The target is a DUF3788 domain-containing protein from Bacteroidota.

Target sequence: MSASIFDLKNITPNDAMLAQELGVAMDWLNQIRDFIENNYGDLSLEWKYCGQKSGWVLKIFNKKRNVLFVVPLHGSFKIAFTFGEKAFNIIMDSDVPDYIKQALLNASKYTEGRPVQLLISSNEQLPPVLELIVIKLKS

Starting minibinder sequence: SEEERDLYEDVLSFLSFVLSRADLEAVIEAARTGDTSGVSREALEELVEEAREFFGDNEAFRSPEAFLRFLRKFVQ

Modelled complex:
Amino acid sequence: MSASIFDLKNITPNDAMLAQELGVAMDWLNQIRDFIENNYGDLSLEWKYCGQKSGWVLKIFNKKRNVLFVVPLHGSFKIAFTFGEKAFNIIMDSDVPDYIKQALLNASKYTEGRPVQLLISSNEQLPPVLELIVIKLKS
Amino acid sequence: SEEERDLYEDVLSFLSFVLSRADLEAVIEAARTGDTSGVSREALEELVEEAREFFGDNEAFRSPEAFLRFLRKFVQ
């Protein structure tokens, strides 16, 4: 449903294009990038075209591990993770908001992982997202 | 292996981007059972090519058969 705003295969996005489309949401994305860099180091970013229906997606790495995917939208963005059973149990025992716990509960378990996507449209959503990153990186 | 498990998790996120929930479940079921009647070969070939572009070269992305074999390791 929510496809990347960058949909032209032959035009690889960059930070300037991203900042222009995200507006104030760029500040939220930069807080995520800064959190990973400041607490884990070895941050790297990679744009990849994810087919005509989805468009360009940003991969965010710590070292060689892909931490999360970012789908840019107009004025907002989606993030995506997949969590295994250990990470799922840690999240369910944590104080992350119920809407995140519900998204995980609604994800398919039979795939040996719970793929979840979250729309980031406000600054108040950041602390739970940073906690999810911590859990992803320790599991 | 840990590297294969990390790749599987990334592939699962990718599939959730490009497929409806129903189509994702159909692909996983084909991998689990070996019965591909719920997924067209043309759709699998397109998906594999998109995965190759997204992740780069890997044995898992050489063909629909290799892709389903890879997924089966994690969904049985």
């Amino acid at each position: 449903m929510s496809a990347s705003i960058f949909d032209l295969k032959n035009i690889t996005p960059n930070d300037a294009m991203l900042a222009q489309e995200l507006g104030v949401a760029m500040d939220w994305l930069n807080q995520i990038r800064d959190f990973i860099e400041n607490n884990y180091g070895d941050l790297s970013l990679e744009w990849k075209y994810c087919g005509q229906k989805s468009g360009w997606v940003l991969k965010i790495f710590n070292k060689k591990r892909n931490v999360l995917f970012v789908v840019p939208l107009h004025g907002s963005f989606k993030i995506a993770f997949t969590f295994g059973e250990k990470a799922f149990n840690i999240i369910m025992d944590s104080d992350v908001p119920d809407y995140i716990k519900q998204a995980l509960l609604n994800a398919s378990k039979y795939t040996e992982g719970r793929p979840v996507q979250l729309l980031i449209s406000s600054n108040e959503q950041l602390p739970p997202v940073l906690e999810l990153i911590v859990i992803k990186l320790k599991s | 292996s840990e590297e294969e498990r990390d790749l599987y998790e990334d592939v699962l996120s990718f599939l959730s981007f490009v497929l409806s929930r129903a189509d994702l479940e159909a692909v996983i079921e084909a991998a689990r059972t070996g019965d591909t009647s719920g997924v067209s070969r043309e759709a699998l070939e397109e998906l594999v090519e998109e995965a190759r572009e997204f992740f780069g070269d890997n044995e898992a992305f050489r063909s629909p058969e290799a892709f389903l074999r890879f997924l089966r390791k994690f969904v049985q």

Every structure and every change in binding described here is a computed prediction, not a measurement.

## Round 1: Tyr8, Phe14 and Phe54

What happens when the starting binder, the initial baseline, takes phenylalanine in place of Tyr8, leucine in place of Phe14 and tyrosine in place of Phe54? The swaps are expected to reduce affinity and are dropped. Without its hydroxyl, position 8 in helix 1 loses a hydrogen bond to the backbone of target Thr111. Leu14 still meets target Cys50, but Tyr54 in helix 3 gives up target Phe69. Either loss could matter.

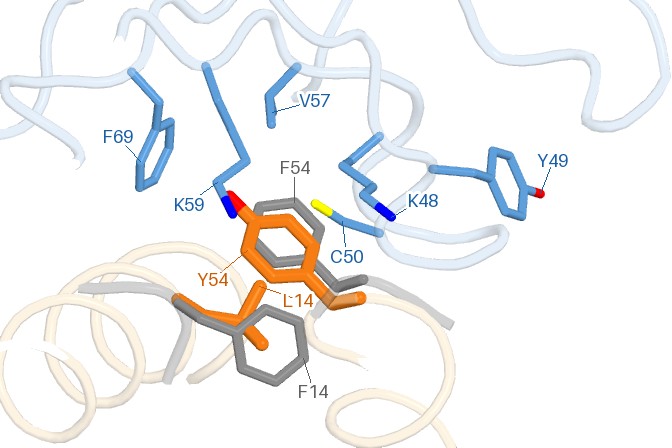
Tyrosine in place of Phe54 and leucine in place of Phe14 near target Lys48, Cys50 and Phe69, with old side chains gray, new ones orange and target residues blue. Each close-up shows one of several predicted models, with close polar atoms joined by dashes; the description keeps to bonds found in a majority of the models.

## Round 2: Glu9, Asp10 and Phe74

How does the binder fare with lysine in place of Glu9, leucine in place of Asp10 and aspartate in place of Phe74? Affinity is expected to fall. Position 9 trades a salt bridge with target Lys136 for one with target Glu112, Leu10 keeps aspartate's contacts, and position 74 in helix 4 loses its faint touch on the target. Binder Tyr8 also loses its hydrogen bond, so the cause is hard to place.

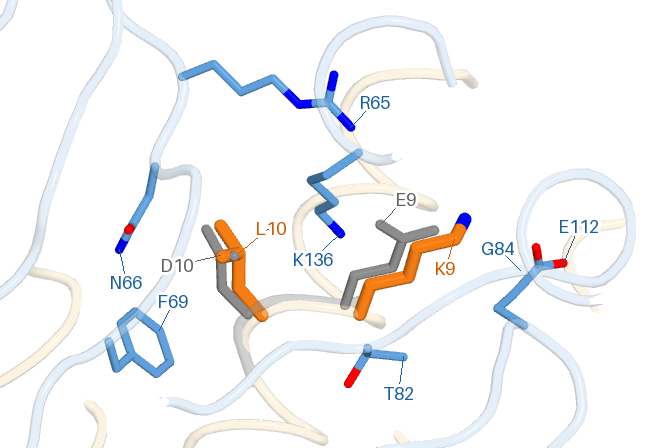
Lysine in place of Glu9 and leucine in place of Asp10, with target Asn66, Glu112 and Lys136.

## Round 3: Arg32

What does phenylalanine in place of Arg32 do? It is expected to reduce affinity. From helix 2, arginine rests against target Tyr110 and hydrogen-bonds to its backbone. The phenylalanine ring cannot donate that bond and finds no lasting contact, which probably explains the loss.

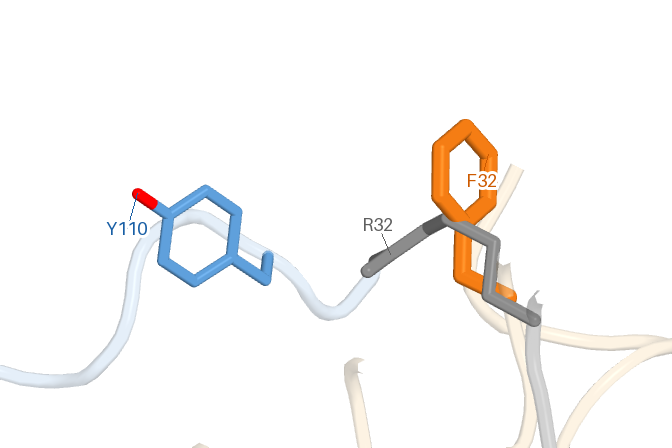
Phenylalanine in place of Arg32, with target Tyr110.

## Round 4: Val18, Glu25 and Arg32

What comes of glutamate in place of Val18, lysine in place of Glu25 and alanine in place of Arg32? Reduced affinity is expected. Glu18 in helix 1 gains a hydrogen bond to target Ser54, but both helix 2 swaps give up packing and hydrogen bonds at target Tyr110. Those losses may outweigh the gain.

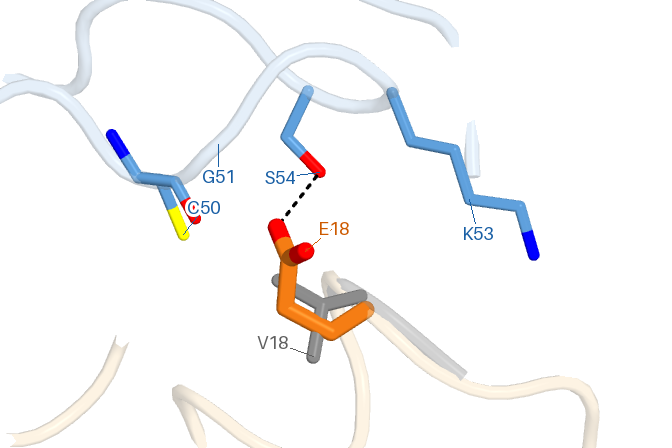
Glutamate in place of Val18, with target Cys50 and Ser54.

## Round 5: Asp6

Does serine in place of Asp6 matter? Yes, it is expected to reduce affinity. Both residues only graze target Arg65 from helix 1, so direct contacts explain little. Removing a negative charge near that arginine may contribute, as may the lost hydrogen bond between binder Ser16 and target Gln117.

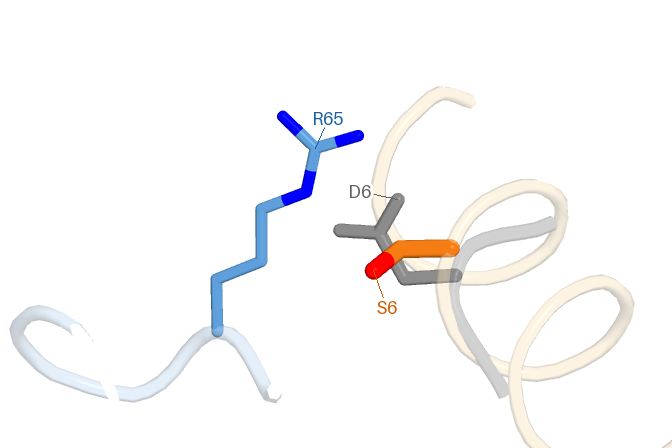
Serine in place of Asp6, with target Arg65.

## Round 6: Phe54

How does glutamate in place of Phe54 affect binding? It is expected to reduce affinity sharply. The ring lies against target Cys50, Val57 and Phe69, with Lys48 and Lys59 alongside. Glutamate forms salt bridges with the lysines but abandons the nonpolar patch, and charge pairing appears to be a poor substitute for covering it.

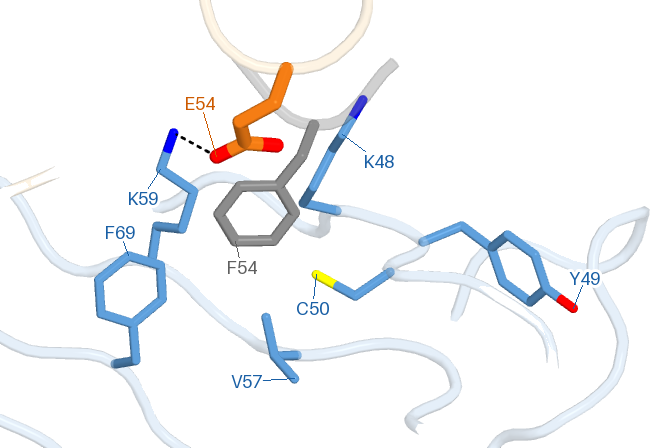
Glutamate in place of Phe54, with target Lys48, Val57, Lys59 and Phe69.

## Round 7: Glu9

What follows from glutamine in place of Glu9? The swap is expected to enhance affinity and enters the baseline. Contact with target Thr82 remains, the salt bridge to target Lys136 becomes a hydrogen bond, and a new bond reaches the backbone of target Glu112. An amide can both donate and accept hydrogen bonds, which may suit a site between these partners.

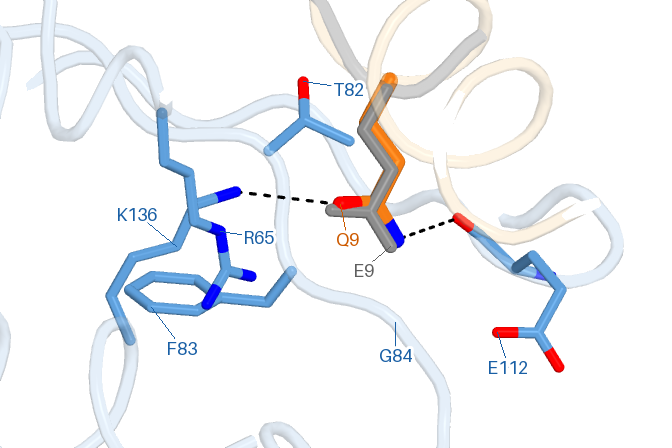
Glutamine in place of Glu9, with target Thr82, Glu112 and Lys136.

## Round 8: Asp6

What is the effect of glutamate in place of Asp6? Affinity is expected to drop, even though the longer side chain forms a salt bridge with target Arg65. Further along helix 1, binder Phe17 loses contact with target Ser54 and Gln117. The new pairing may come at the expense of the helix's overall fit.

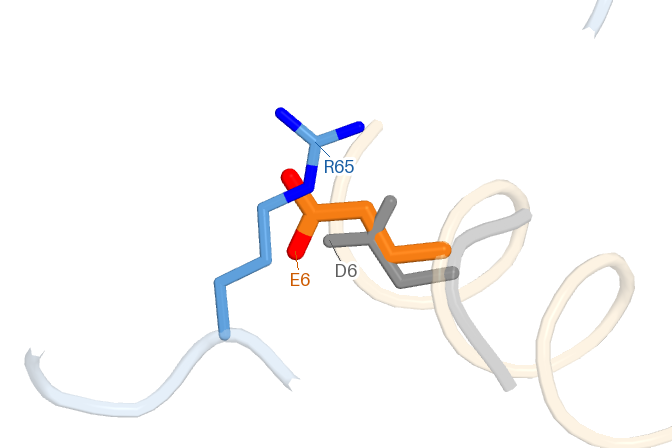
Glutamate in place of Asp6, with target Arg65.

## Round 9: Glu25

What changes with leucine in place of Glu25? Affinity is expected to stay about the same, and the baseline stands. Glutamate here hydrogen-bonds to target Ser108, whereas leucine only brushes target Tyr110. That bond seems to be worth little.

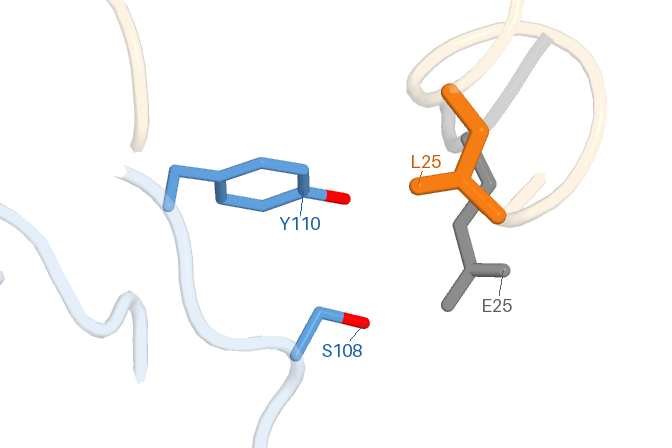
Leucine in place of Glu25, with target Ser108 and Tyr110.

## Round 10: Ser13, Glu50 and Phe54

Where do aspartate in place of Ser13, threonine in place of Glu50 and methionine in place of Phe54 lead? A large reduction in affinity is expected. Asp13 keeps a hydrogen bond to target Thr82 but brings a charge against target Phe69. In helix 3, Thr50 remains marginal and Met54 loses target Lys59. The added charge and the missing ring are both plausible causes.

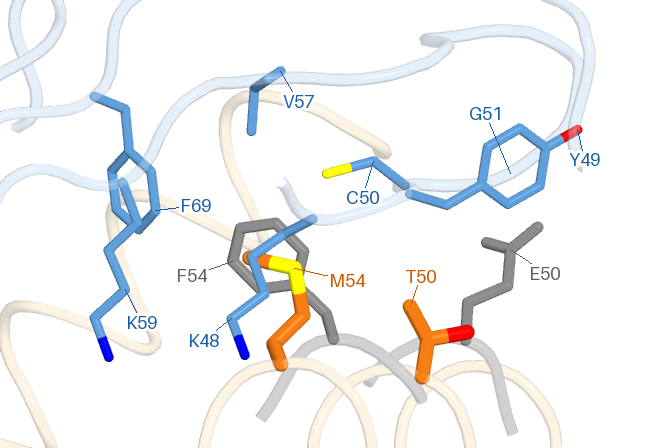
Methionine in place of Phe54 and threonine in place of Glu50, with target Cys50, Lys59 and Phe69.

## Round 11: Val18

What does glutamate in place of Val18 do alone? It is expected to enhance affinity and is carried forward. Valine touches only target Cys50, while glutamate also reaches Gly51 and hydrogen-bonds to Ser54 in the same loop. Its length and polar tip seem to suit this site, which suggests that the accompanying swaps caused the loss in round 4.

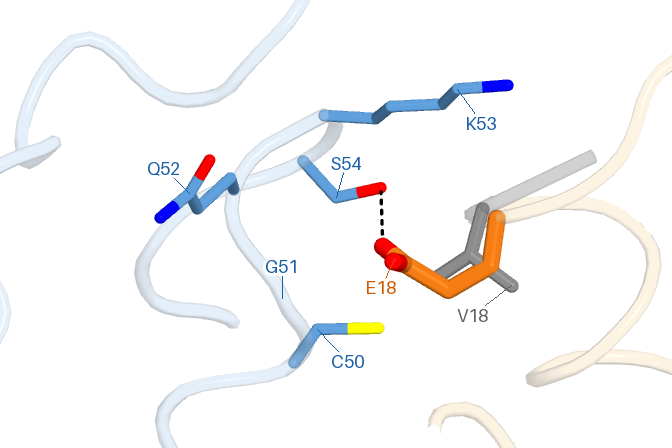
Glutamate in place of Val18, with target Cys50, Gly51 and Ser54.

## Round 12: Phe17

How does methionine in place of Phe17 compare? Little change in affinity is expected, so phenylalanine stays. Methionine keeps target Phe69 and the backbone hydrogen bond to target Ser54, but loses Cys50, Ala80 and Gln117. New hydrogen bonds from binder Ser13 and Ser16 may compensate, and a ring appears dispensable here.

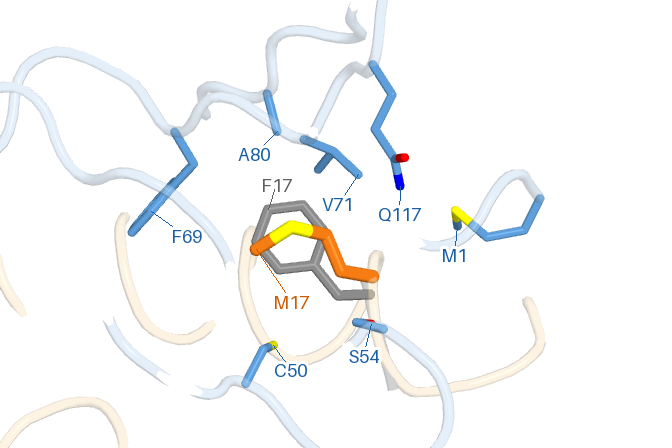
Methionine in place of Phe17, with target Ser54, Phe69 and Ala80.

## Round 13: Gln9

What about asparagine in place of Gln9? This swap is expected to reduce affinity greatly. Asparagine still contacts target Thr82, but the hydrogen bonds to target Glu112 and Lys136 disappear. It carries the same amide on a shorter side chain, so reach is the likely difference.

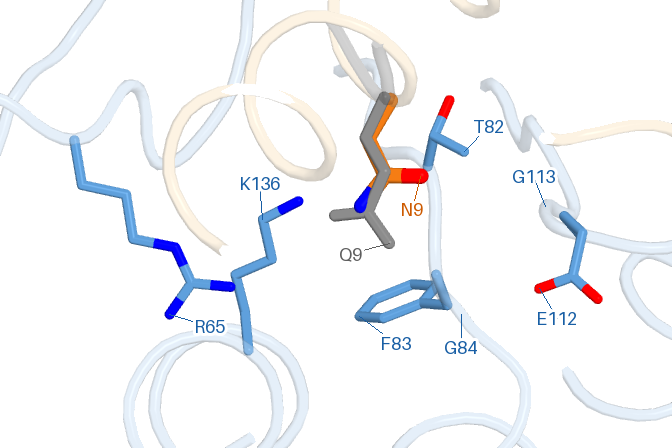
Asparagine in place of Gln9, with target Thr82, Glu112 and Lys136.

## Round 14: Arg21

What results from phenylalanine in place of Arg21? The expectation is reduced affinity. From helix 2, arginine hydrogen-bonds to target Ser108 and the backbone of target Asn106. Phenylalanine can do neither and only skims Ser108, suggesting that this site prefers a polar partner.

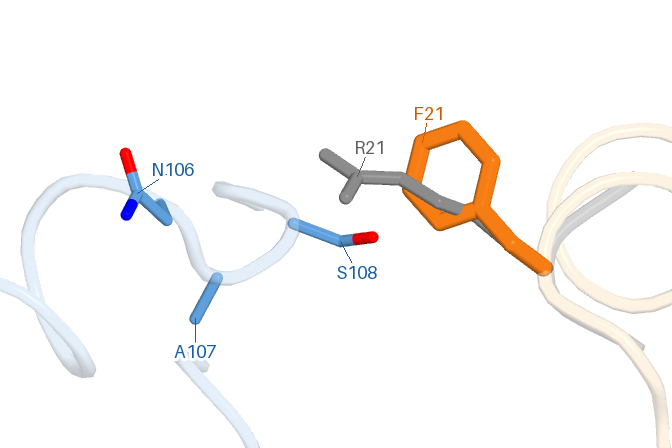
Phenylalanine in place of Arg21, with target Asn106 and Ser108.

## Round 15: Arg21

And histidine in place of Arg21? Affinity is expected to hold roughly steady, and arginine is retained. Histidine loses target Asn106 but keeps the hydrogen bond to target Ser108. Binder Glu25 gains contact with target Tyr110, as it also does in round 14, so histidine's own hydrogen bonding probably separates the results.

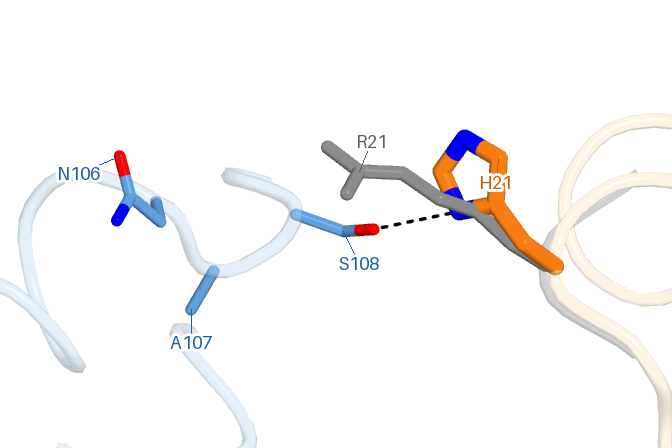
Histidine in place of Arg21, with target Asn106 and Ser108.

## Round 16: Ser16, Phe17 and Glu25

What happens with alanine in place of Ser16, leucine in place of Phe17 and histidine in place of Glu25? Together they are expected to enhance affinity, and all join the baseline. Ala16 stays against target Pro115 and adds a backbone hydrogen bond to target Gln117. Leu17 exchanges target Phe69 for Val71, while His25 hardly reaches the target. Helix 1 may sit better, but no single swap can be credited.

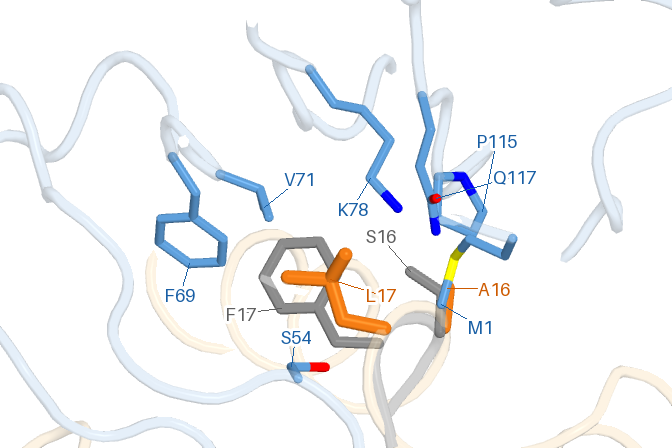
Leucine in place of Phe17 and alanine in place of Ser16, with target Val71, Pro115 and Gln117.

## Round 17: Ser13, Leu17 and Arg21

What do histidine in place of Ser13, histidine in place of Leu17 and leucine in place of Arg21 bring? They are expected to reduce affinity severely. The binder cannot be placed reliably, so its new contacts are unknown. Crowding at target Thr82, a polar ring beside target Val71 and the loss of arginine's hydrogen bond to target Asn106 are all possible reasons.

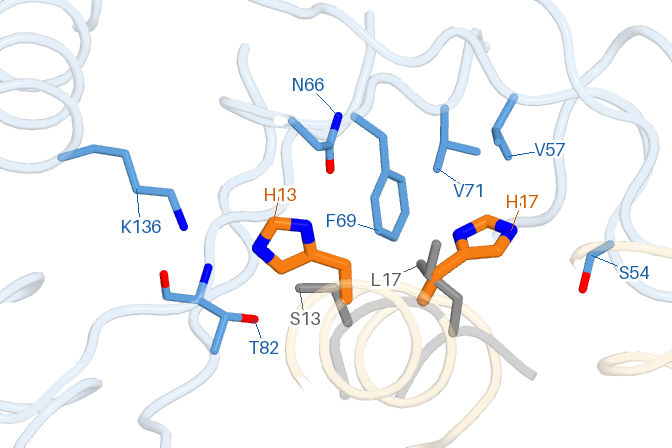
Histidines in place of Leu17 and Ser13, with target Phe69, Val71 and Thr82.

## Round 18: Glu53

Does aspartate in place of Glu53 make a difference? Essentially no change in affinity is expected, and the baseline keeps glutamate. The shorter side chain in helix 3 loses the salt bridge to target Lys9, so that pairing probably contributes little.

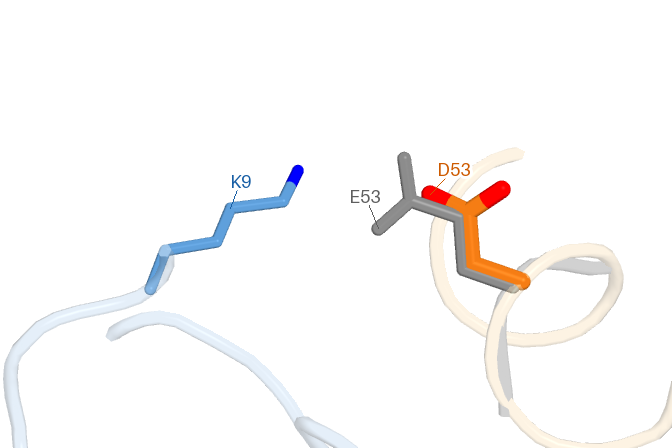
Aspartate in place of Glu53, with target Lys9.

## Round 19: Leu17, Glu18 and Val75

How do glutamate in place of Leu17, leucine in place of Glu18 and histidine in place of Val75 fare? Affinity is expected to fall steeply. Glu17 pairs with target Lys78 but loses the nonpolar packing, and Leu18 loses the hydrogen bonds to target Ser54. His75, in a loop, meets target Tyr110. Reversing the nonpolar and polar roles of positions 17 and 18 is a likely cause, though no swap is isolated.

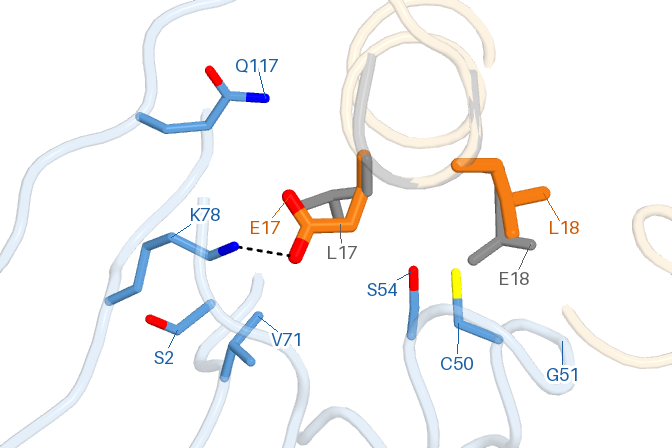
Glutamate in place of Leu17 and leucine in place of Glu18, with target Ser54, Val71 and Lys78.

## What the target wants

The best design comes from round 16 and carries Gln9, Ala16, Leu17, Glu18 and His25. It is expected to have much higher affinity than the start, and its modelled interface is confident.

Final sequence: SEEERDLYQDVLSFLALELSRADLHAVIEAARTGDTSGVSREALEELVEEAREFFGDNEAFRSPEAFLRFLRKFVQ

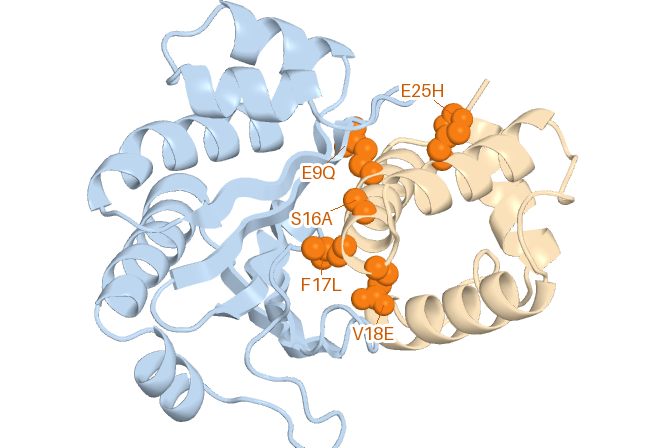
The final complex, with the target pale blue, the binder pale orange and side chains that differ from the start as orange spheres.

Binder helix 1 carries most of the interface. The predictions favor glutamine at position 9, long enough to link target Glu112 and Lys136, and glutamate at 18 to hydrogen-bond with target Ser54. They favor a nonpolar side chain at 17, against target Val71 and Ala80, and phenylalanine at 54 in helix 3, covering target Cys50, Val57 and Phe69. Small residues at 13 and 16 and tyrosine at 8 also appear suitable, though these are tested only in combination.

Elsewhere, the predictions favor keeping Asp6 and Arg32, with a hydrogen-bonding side chain at 21, while positions 25 and 53 look more tolerant. They argue against shortening Gln9, putting phenylalanine at 21 or 32, and trading nonpolar packing for salt bridges.